The target is a DUF4242 domain-containing protein from Desulfuromonas.

Target sequence: MLASGWLSFKQDNVEDDMPTFVVERDLEGAGWLSAEQLEGIAHRACEIVDAMDHQVTWVESYVTENKFYCVYVAPDVAAVQEHAMRGELPISRVAEVFKKFGPEVDNA

Starting nanobody (VHH), numbered sequentially along the chain: QVQLQESGGGLVQAGGSLRLSCAASGHSLRNYATGWFRQAPGKEREFVGAIDRFDDSTSYADSVKDRFTISRDNAKNTVYLEMNNLKPEDTAVYYCAAIVKVARELDSEELYDYWGQGTQVTVSS

Predicted starting complex, target first:
């Protein structure tokens, strides 16, 4: 079906529907990493984003006892894997986020 | 699998300097802690020093502190042990080793998963 009215009427600022990914990286003892070590990881991650012309966006990462959970926005899983490959930190799992939900935010 | 190879050992006069290299293949040493250990004839293998992952922080055994320096060249995937003011008691086979897991202390050899074959350093008086 052609949605000509859709194309002409919908705003160009359609929020980027680029997928979000949660990337798991196993690292036994990760919870012991110092703030300086996390800054080193962050600096390297940002360098790689720049080198990829911001094809991926690194949103945030969570460090648990033995694992990282890293959140990326990217066009596909291949872009996430490229970022990870350049950083040479192993990925144990990549999952595309289909839905996000949480507490109401209208109080903010 | 990480494979580690030491090089740069040899004979040196007391007071001299020597630089050992630990080249890695299979994995990036930027992402591992790398330690140096040594074993003199008839003695137990002892910790010399280590460089941690991600931030280049270093630690050293008291016996070599201020004389030995560890550094990493990420482009060459190589860790160096720069030894200055060498003494006869520094004579030993020197090993590099790598830890996969993150640990608070890097001086226990039981933590290290991958080991090189060692390189001999001999300091003559």
């Amino acid at each position: 079906m052609l949605a000509s009215g859709w194309l002409s009427f919908k705003q160009d600022n359609v929020e980027d529907d680029m997928p979000t990914f949660v990337v798991e990286r196993d690292l036994e003892g990760a919870g012991w990493l110092s703030a300086e070590q996390l800054e080193g990881i962050a600096h390297r991650a940002c360098e790689i984003v720049d080198a990829m012309d911001h094809q991926v966006t690194w949103v945030e990462s969570y460090v648990t006892e033995n694992k990282f959970y890293c959140v990326y926005v990217a066009p596909d899983v291949a872009a996430v894997q490229e970022h990870a490959m350049r950083g040479e930190l192993p990925i144990s799992r990549v999952a595309e986020v289909f839905k996000k939900f949480g507490p109401e935010v209208d109080n903010a | 699998q990480v494979q580690l190879q030491e090089s740069g050992g040899g004979l040196v006069q007391a007071g001299g300097s020597l630089r050992l290299s630990c080249a890695a293949s299979g994995h990036s040493l930027r992402n591992y802690a790398t330690g140096w250990f040594r074993q003199a004839p008839g003695k137990e293998r002892e910790f010399v020093g280590a460089i941690d992952r991600f931030d280049d922080s270093t630690s050293y055994a008291d016996s070599v502190k201020d004389r030995f320096t560890i550094s990493r060249d990420n482009a060459k995937n190589t860790v160096y042990l720069e030894m200055n003011n060498l003494k006869p008691e520094d004579t030993a086979v020197y090993y590099c080793a790598a830890i996969v897991k993150v640990a608070r202390e890097l001086d226990s050899e039981e933590l290290y998963d991958y080991w090189g074959q060692g390189t001999q350093v001999t300091v003559s008086s």

All structures here are computed, and every statement about binding is a prediction drawn from them, not a measurement.

## Design 1: S28T+R53E

S28T+R53E is predicted to diminish binding sharply relative to the starting nanobody, which remains the baseline. Originally, S28 in CDR1 hydrogen-bonds to target E88, and the backbone of R53 in CDR2 bonds to target Q37. The variant cannot be placed reliably on the target, so no new contacts explain the loss.

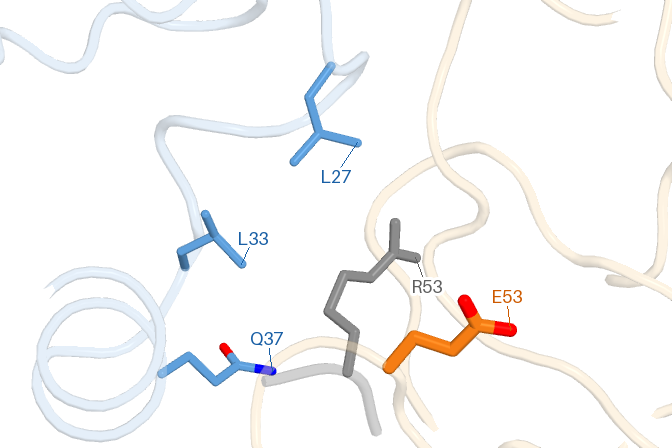
R53E is shown near target L27, L33 and Q37, with the old side chain gray, the new one orange and target residues blue. Only one of the repeated predictions is pictured each time, with dashes for its possible hydrogen bonds; the discussion ignores those that don't recur across predictions.

## Design 2: F54H+R104F

F54H+R104F is predicted to diminish binding greatly. In the baseline, F54 in CDR2 nestles among target L27, L33, Q37, I41 and L89, while R104 in CDR3 lies against target W32. Polar histidine plausibly suits that largely aliphatic patch poorly, but the variant yields no dependable complex to check.

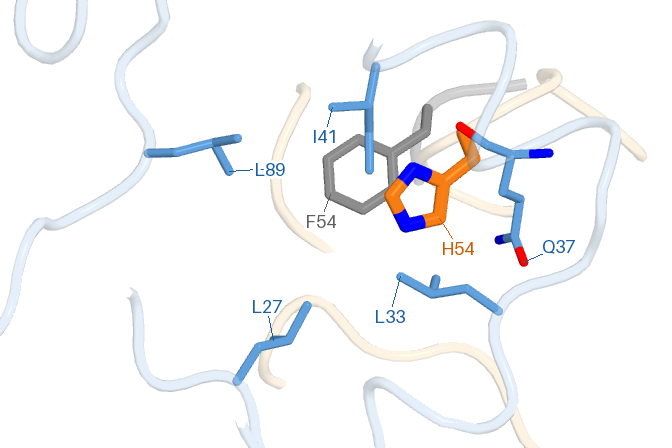
F54H is overlaid on the baseline pose among target L27, L33, Q37, I41 and L89.

## Design 3: R30W+V102L

R30W+V102L leaves predicted binding essentially unchanged, and the baseline stands. Tryptophan removes a positive charge beside target R44 and also reaches I41 and L89. In CDR3, leucine keeps valine's contacts with target L27, G29 and L33, but loses W32 and the backbone hydrogen bond with E28. A gain and a loss may be cancelling.

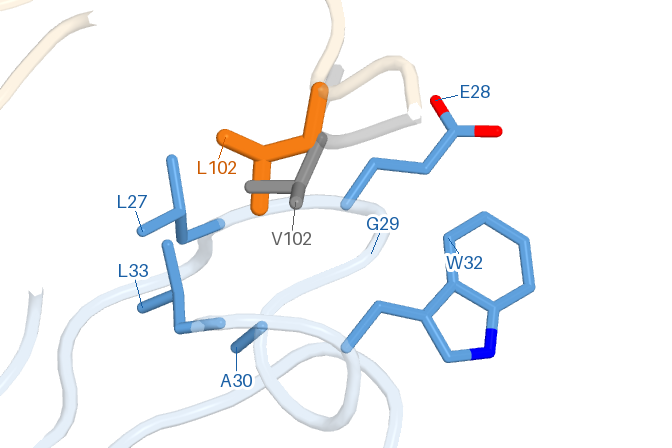
V102L appears beside target L27, E28, G29, W32 and L33.

## Design 4: R53A+V100R

R53A+V100R is predicted to boost binding and becomes the baseline. Alanine preserves the hydrogen bond to target Q37, which needs only the backbone. In CDR3, V100 merely grazes target L27, whereas the longer arginine rests against it. That reach may help, although neither replacement is tested alone and hydrogen bonds around target Q37 and E88 also rearrange.

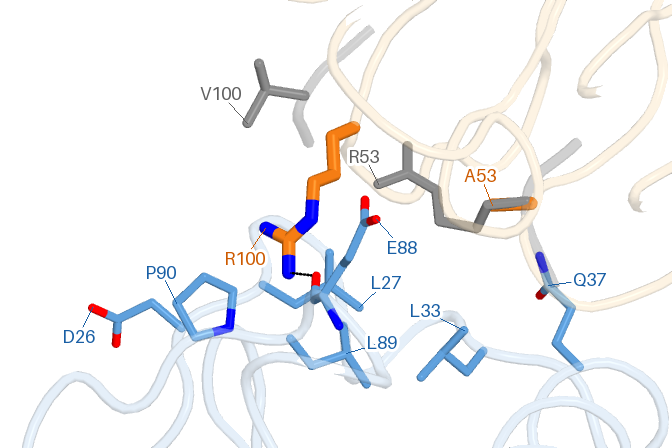
R53A+V100R is shown with target L27, Q37, E88 and P90.

## Design 5: N31L+R100A

With N31L+R100A, predicted binding diminishes steeply. N31 in CDR1 hydrogen-bonds to the target backbone at G87 and E88; leucine has no polar group and only leans on E88. Alanine gives up the contact with target L27, and binder K101 loses a salt bridge to target E28. Any of these losses could contribute.

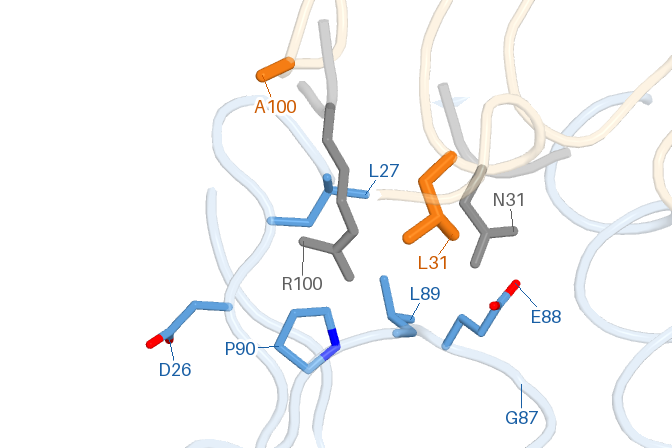
N31L+R100A is drawn with target L27, G87, E88 and L89.

## Design 6: R30F+D52Q

A boost in binding is predicted for R30F+D52Q, and both replacements join the baseline. Binder R30 sits close to the likewise positive target R44, whereas neutral phenylalanine lies against G40 and R44, presumably relieving repulsion. In CDR2, D52 scarcely reaches target Q37, but the longer glutamine hydrogen-bonds to it. Their separate contributions are unresolved.

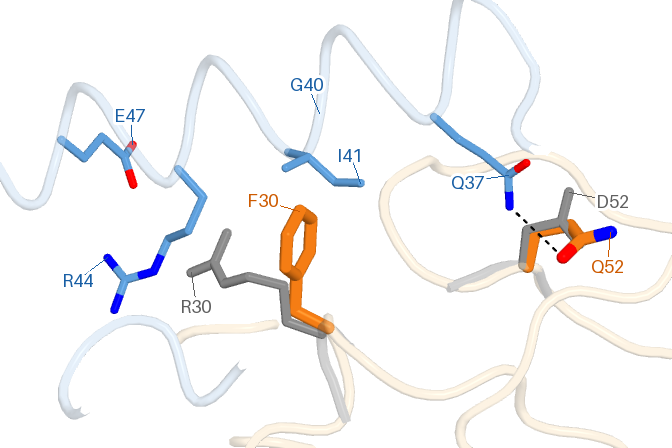
R30F+D52Q appears alongside target Q37, G40, I41 and R44.

## Design 7: F54L+R104D

F54L+R104D is predicted to diminish binding severely. Leucine retains target L27 and I41 and picks up F68, but loses L33, Q37 and L89. Aspartate still touches target W32, as arginine does. The nanobody shifts and CDR1 loses hydrogen bonds to target G87 and E88, suggesting that the F54 ring may help position the whole interface.

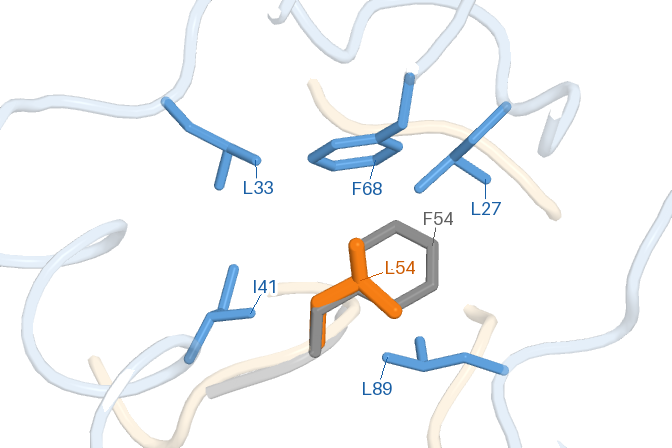
F54L is shown near target L27, I41 and F68, with the old binder overlaid on the new pose.

## Design 8: S28Q+F54I

Predicted binding is greatly diminished by S28Q+F54I. Position 28 loses its backbone hydrogen bond to target E88. Isoleucine keeps target L27, L33 and I41 but trades Q37 and L89 for F68, while binder N31 loses its bond to target G87. Hydrophobicity alone seems insufficient at 54, although the glutamine may share responsibility.

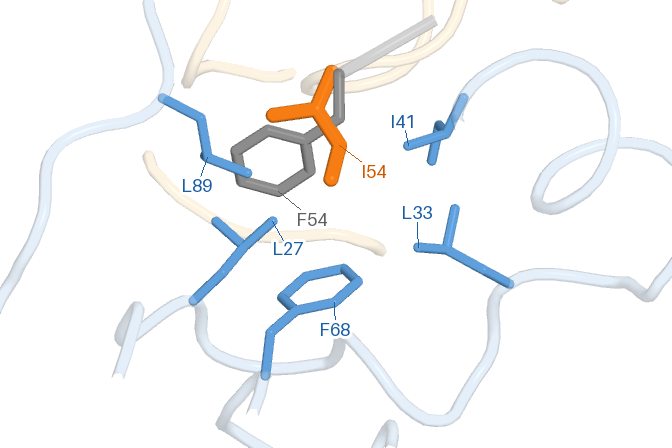
F54I is shown near target L27, L33, I41 and F68, with the old binder overlaid on the new pose.

## Design 9: A53G+V102I

A53G+V102I is predicted to diminish binding. Both positions keep their contacts, including the backbone hydrogen bonds to target Q37 and E28, although binder F54 loses touch with target L33. The contacts explain little here; glycine's flexibility or isoleucine's extra bulk might unsettle the ring.

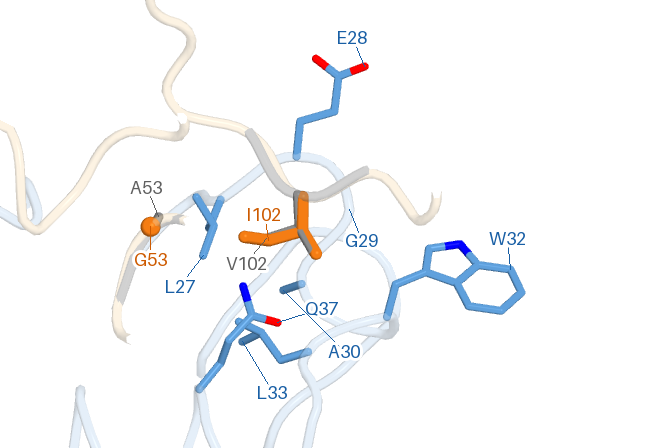
A53G+V102I is drawn with target L27, E28, W32, L33 and Q37.

## Design 10: F54M+R100Y

F54M+R100Y sharply diminishes predicted binding. Like leucine, methionine gains target F68 and abandons L33, Q37 and L89. In the current baseline, R100 bonds to the backbone of target E88 and touches P90; tyrosine instead bonds to the backbone of target D26 and touches L27. Binder N31 again loses target G87, a pattern shared by all three aliphatic replacements of F54 that points to the missing ring.

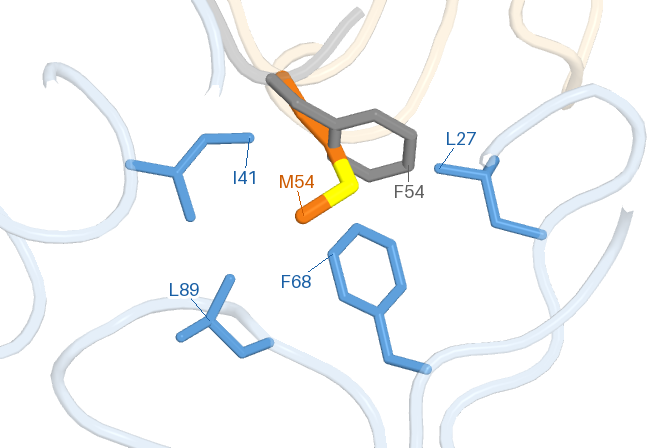
F54M is shown near target L27, I41 and F68, with the old binder overlaid on the new pose.

## Design 11: A53D+D55L

A53D+D55L is predicted to diminish binding drastically. In the baseline, the A53 backbone bonds to target Q37, and D55 rests against target E36 and Q37. No trustworthy arrangement emerges for the variant. As this also happens in the design containing R53E, an acid at 53 may be poorly tolerated, though leucine could also suit its polar surroundings badly.

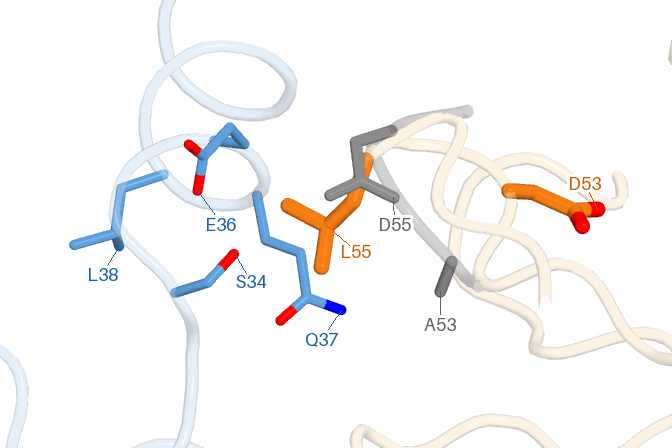
A53D+D55L is overlaid on the baseline pose beside target S34, E36, Q37 and L38.

## Design 12: D55E+R100F

D55E+R100F is predicted to boost binding and is carried forward as the baseline. Glutamate keeps aspartate's contacts with target E36 and Q37. Phenylalanine gives up arginine's hydrogen bond to target E88 but covers L27 and L89 as well as P90. Burying this nonpolar surface is a plausible source of the gain, though D55E may also contribute.

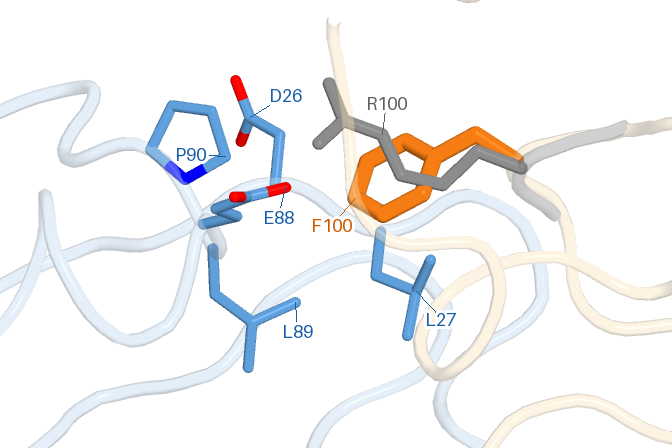
R100F appears with target L27, E88, L89 and P90.

## Design 13: H27Y+S28R

Binding is predicted to diminish with H27Y+S28R. Tyrosine, like histidine, only brushes target E88. Arginine keeps the backbone hydrogen bond to that glutamate and adds packing and a salt bridge. These richer contacts do not account for the decline.

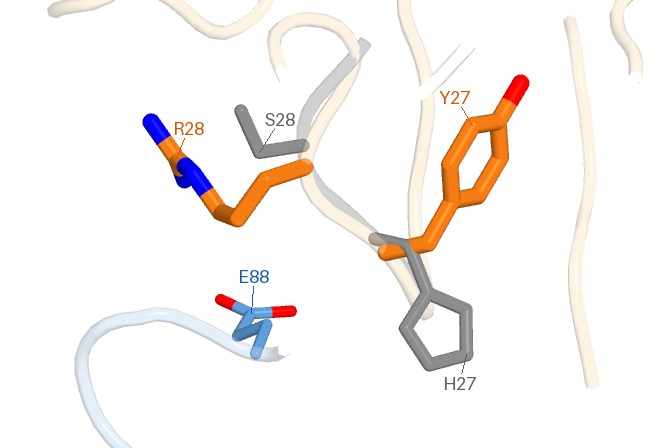
H27Y+S28R is shown next to target E88.

## Design 14: N31K+F54D

N31K+F54D is predicted to diminish binding by a wide margin. It removes both the amide that bonds to target G87 and E88 and the ring that sits among target L27, L33, I41 and L89. Burying aspartate there would probably be costly, but the modeled complex is too uncertain to show new contacts.

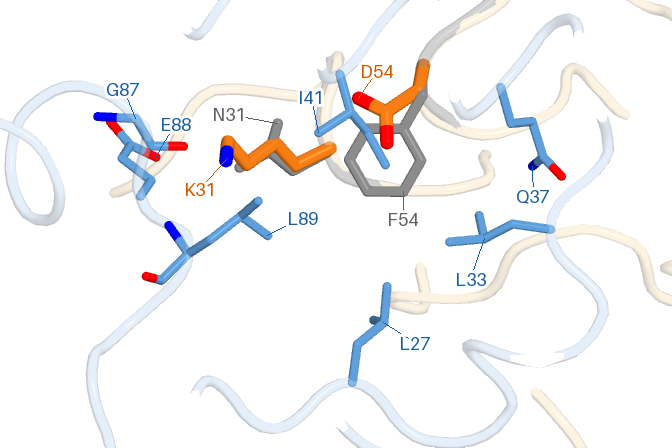
N31K+F54D is overlaid on the baseline pose with target L27, I41, G87, E88 and L89.

## Design 15: K101Y+V102M

K101Y+V102M diminishes predicted binding. Tyrosine exchanges lysine's salt bridge with target E28 for contact with L27. Methionine loses valine's fit against target L27, G29, W32 and L33, along with the backbone bond to E28, and only skims Q37. Both the lost charge pair and the longer side chain at 102 may loosen CDR3.

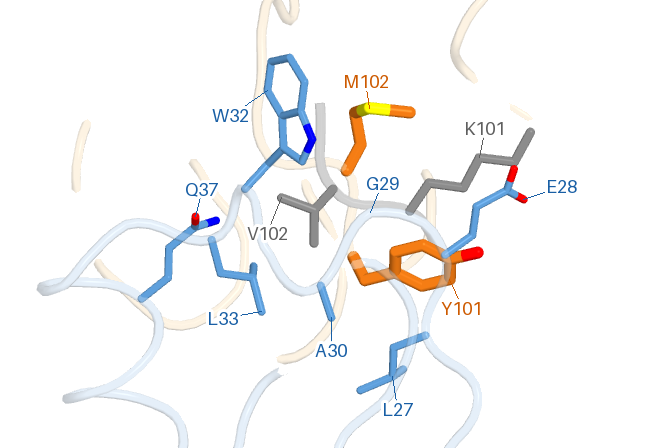
K101Y+V102M is drawn with target L27, E28, W32, L33 and Q37.

## Design 16: H27R+N31Q

H27R+N31Q is predicted to diminish binding. Position 27 stays peripheral, near target E88 and now P90. Glutamine retains asparagine's bonds to the target backbone and adds contact with target E88 and L89, while binder F54 loses L89. The longer amide may compete with the ring for that surface.

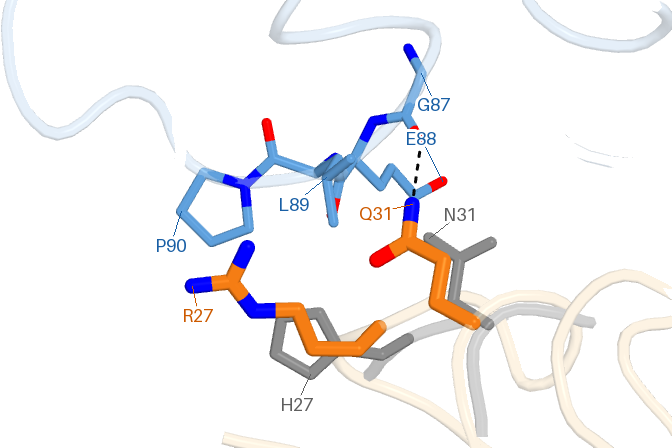
H27R+N31Q appears beside target G87, E88, L89 and P90.

## The final nanobody

Design 12 is the best overall. It carries R30F+D52Q+R53A+D55E+V100F, which together are predicted to boost binding greatly over the start, with a confidently modeled interface.

Final sequence: QVQLQESGGGLVQAGGSLRLSCAASGHSLFNYATGWFRQAPGKEREFVGAIQAFEDSTSYADSVKDRFTISRDNAKNTVYLEMNNLKPEDTAVYYCAAIFKVARELDSEELYDYWGQGTQVTVSS

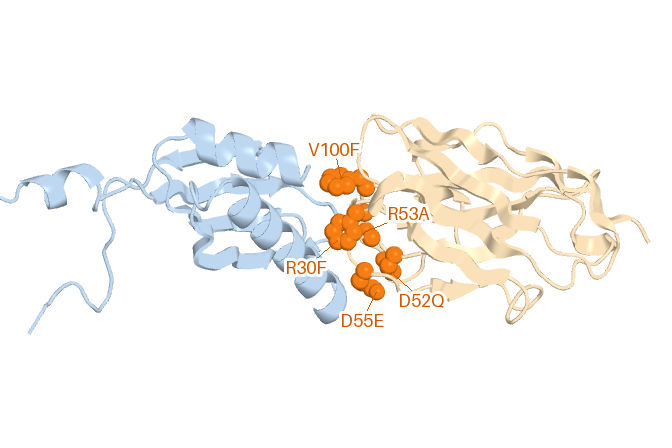
The final complex shows the target in pale blue and the binder in pale orange, with side chains that differ from the start as orange spheres.

## What this target favors

The predictions favor a nonpolar core: binder F54 among target L27, L33, I41 and L89, binder F100 over target L27, L89 and P90, and a compact V102 beside target W32, its backbone bonded to E28. At the edge, they favor neutral F30 over arginine against target R44.

Polar contacts surround this core. Binder S28 and N31 engage target G87 and E88 between them, binder Q52 and the A53 backbone bond to target Q37, and binder K101 pairs with target E28. Binder E55 lies against target E36 and Q37, and binder R104 against target W32.

The predictions argue against replacing F54, even with aliphatic side chains, and against acids or glycine at 53, replacements for N31, and side chains larger than valine at 102. Because every design changes two positions, each preference remains an inference.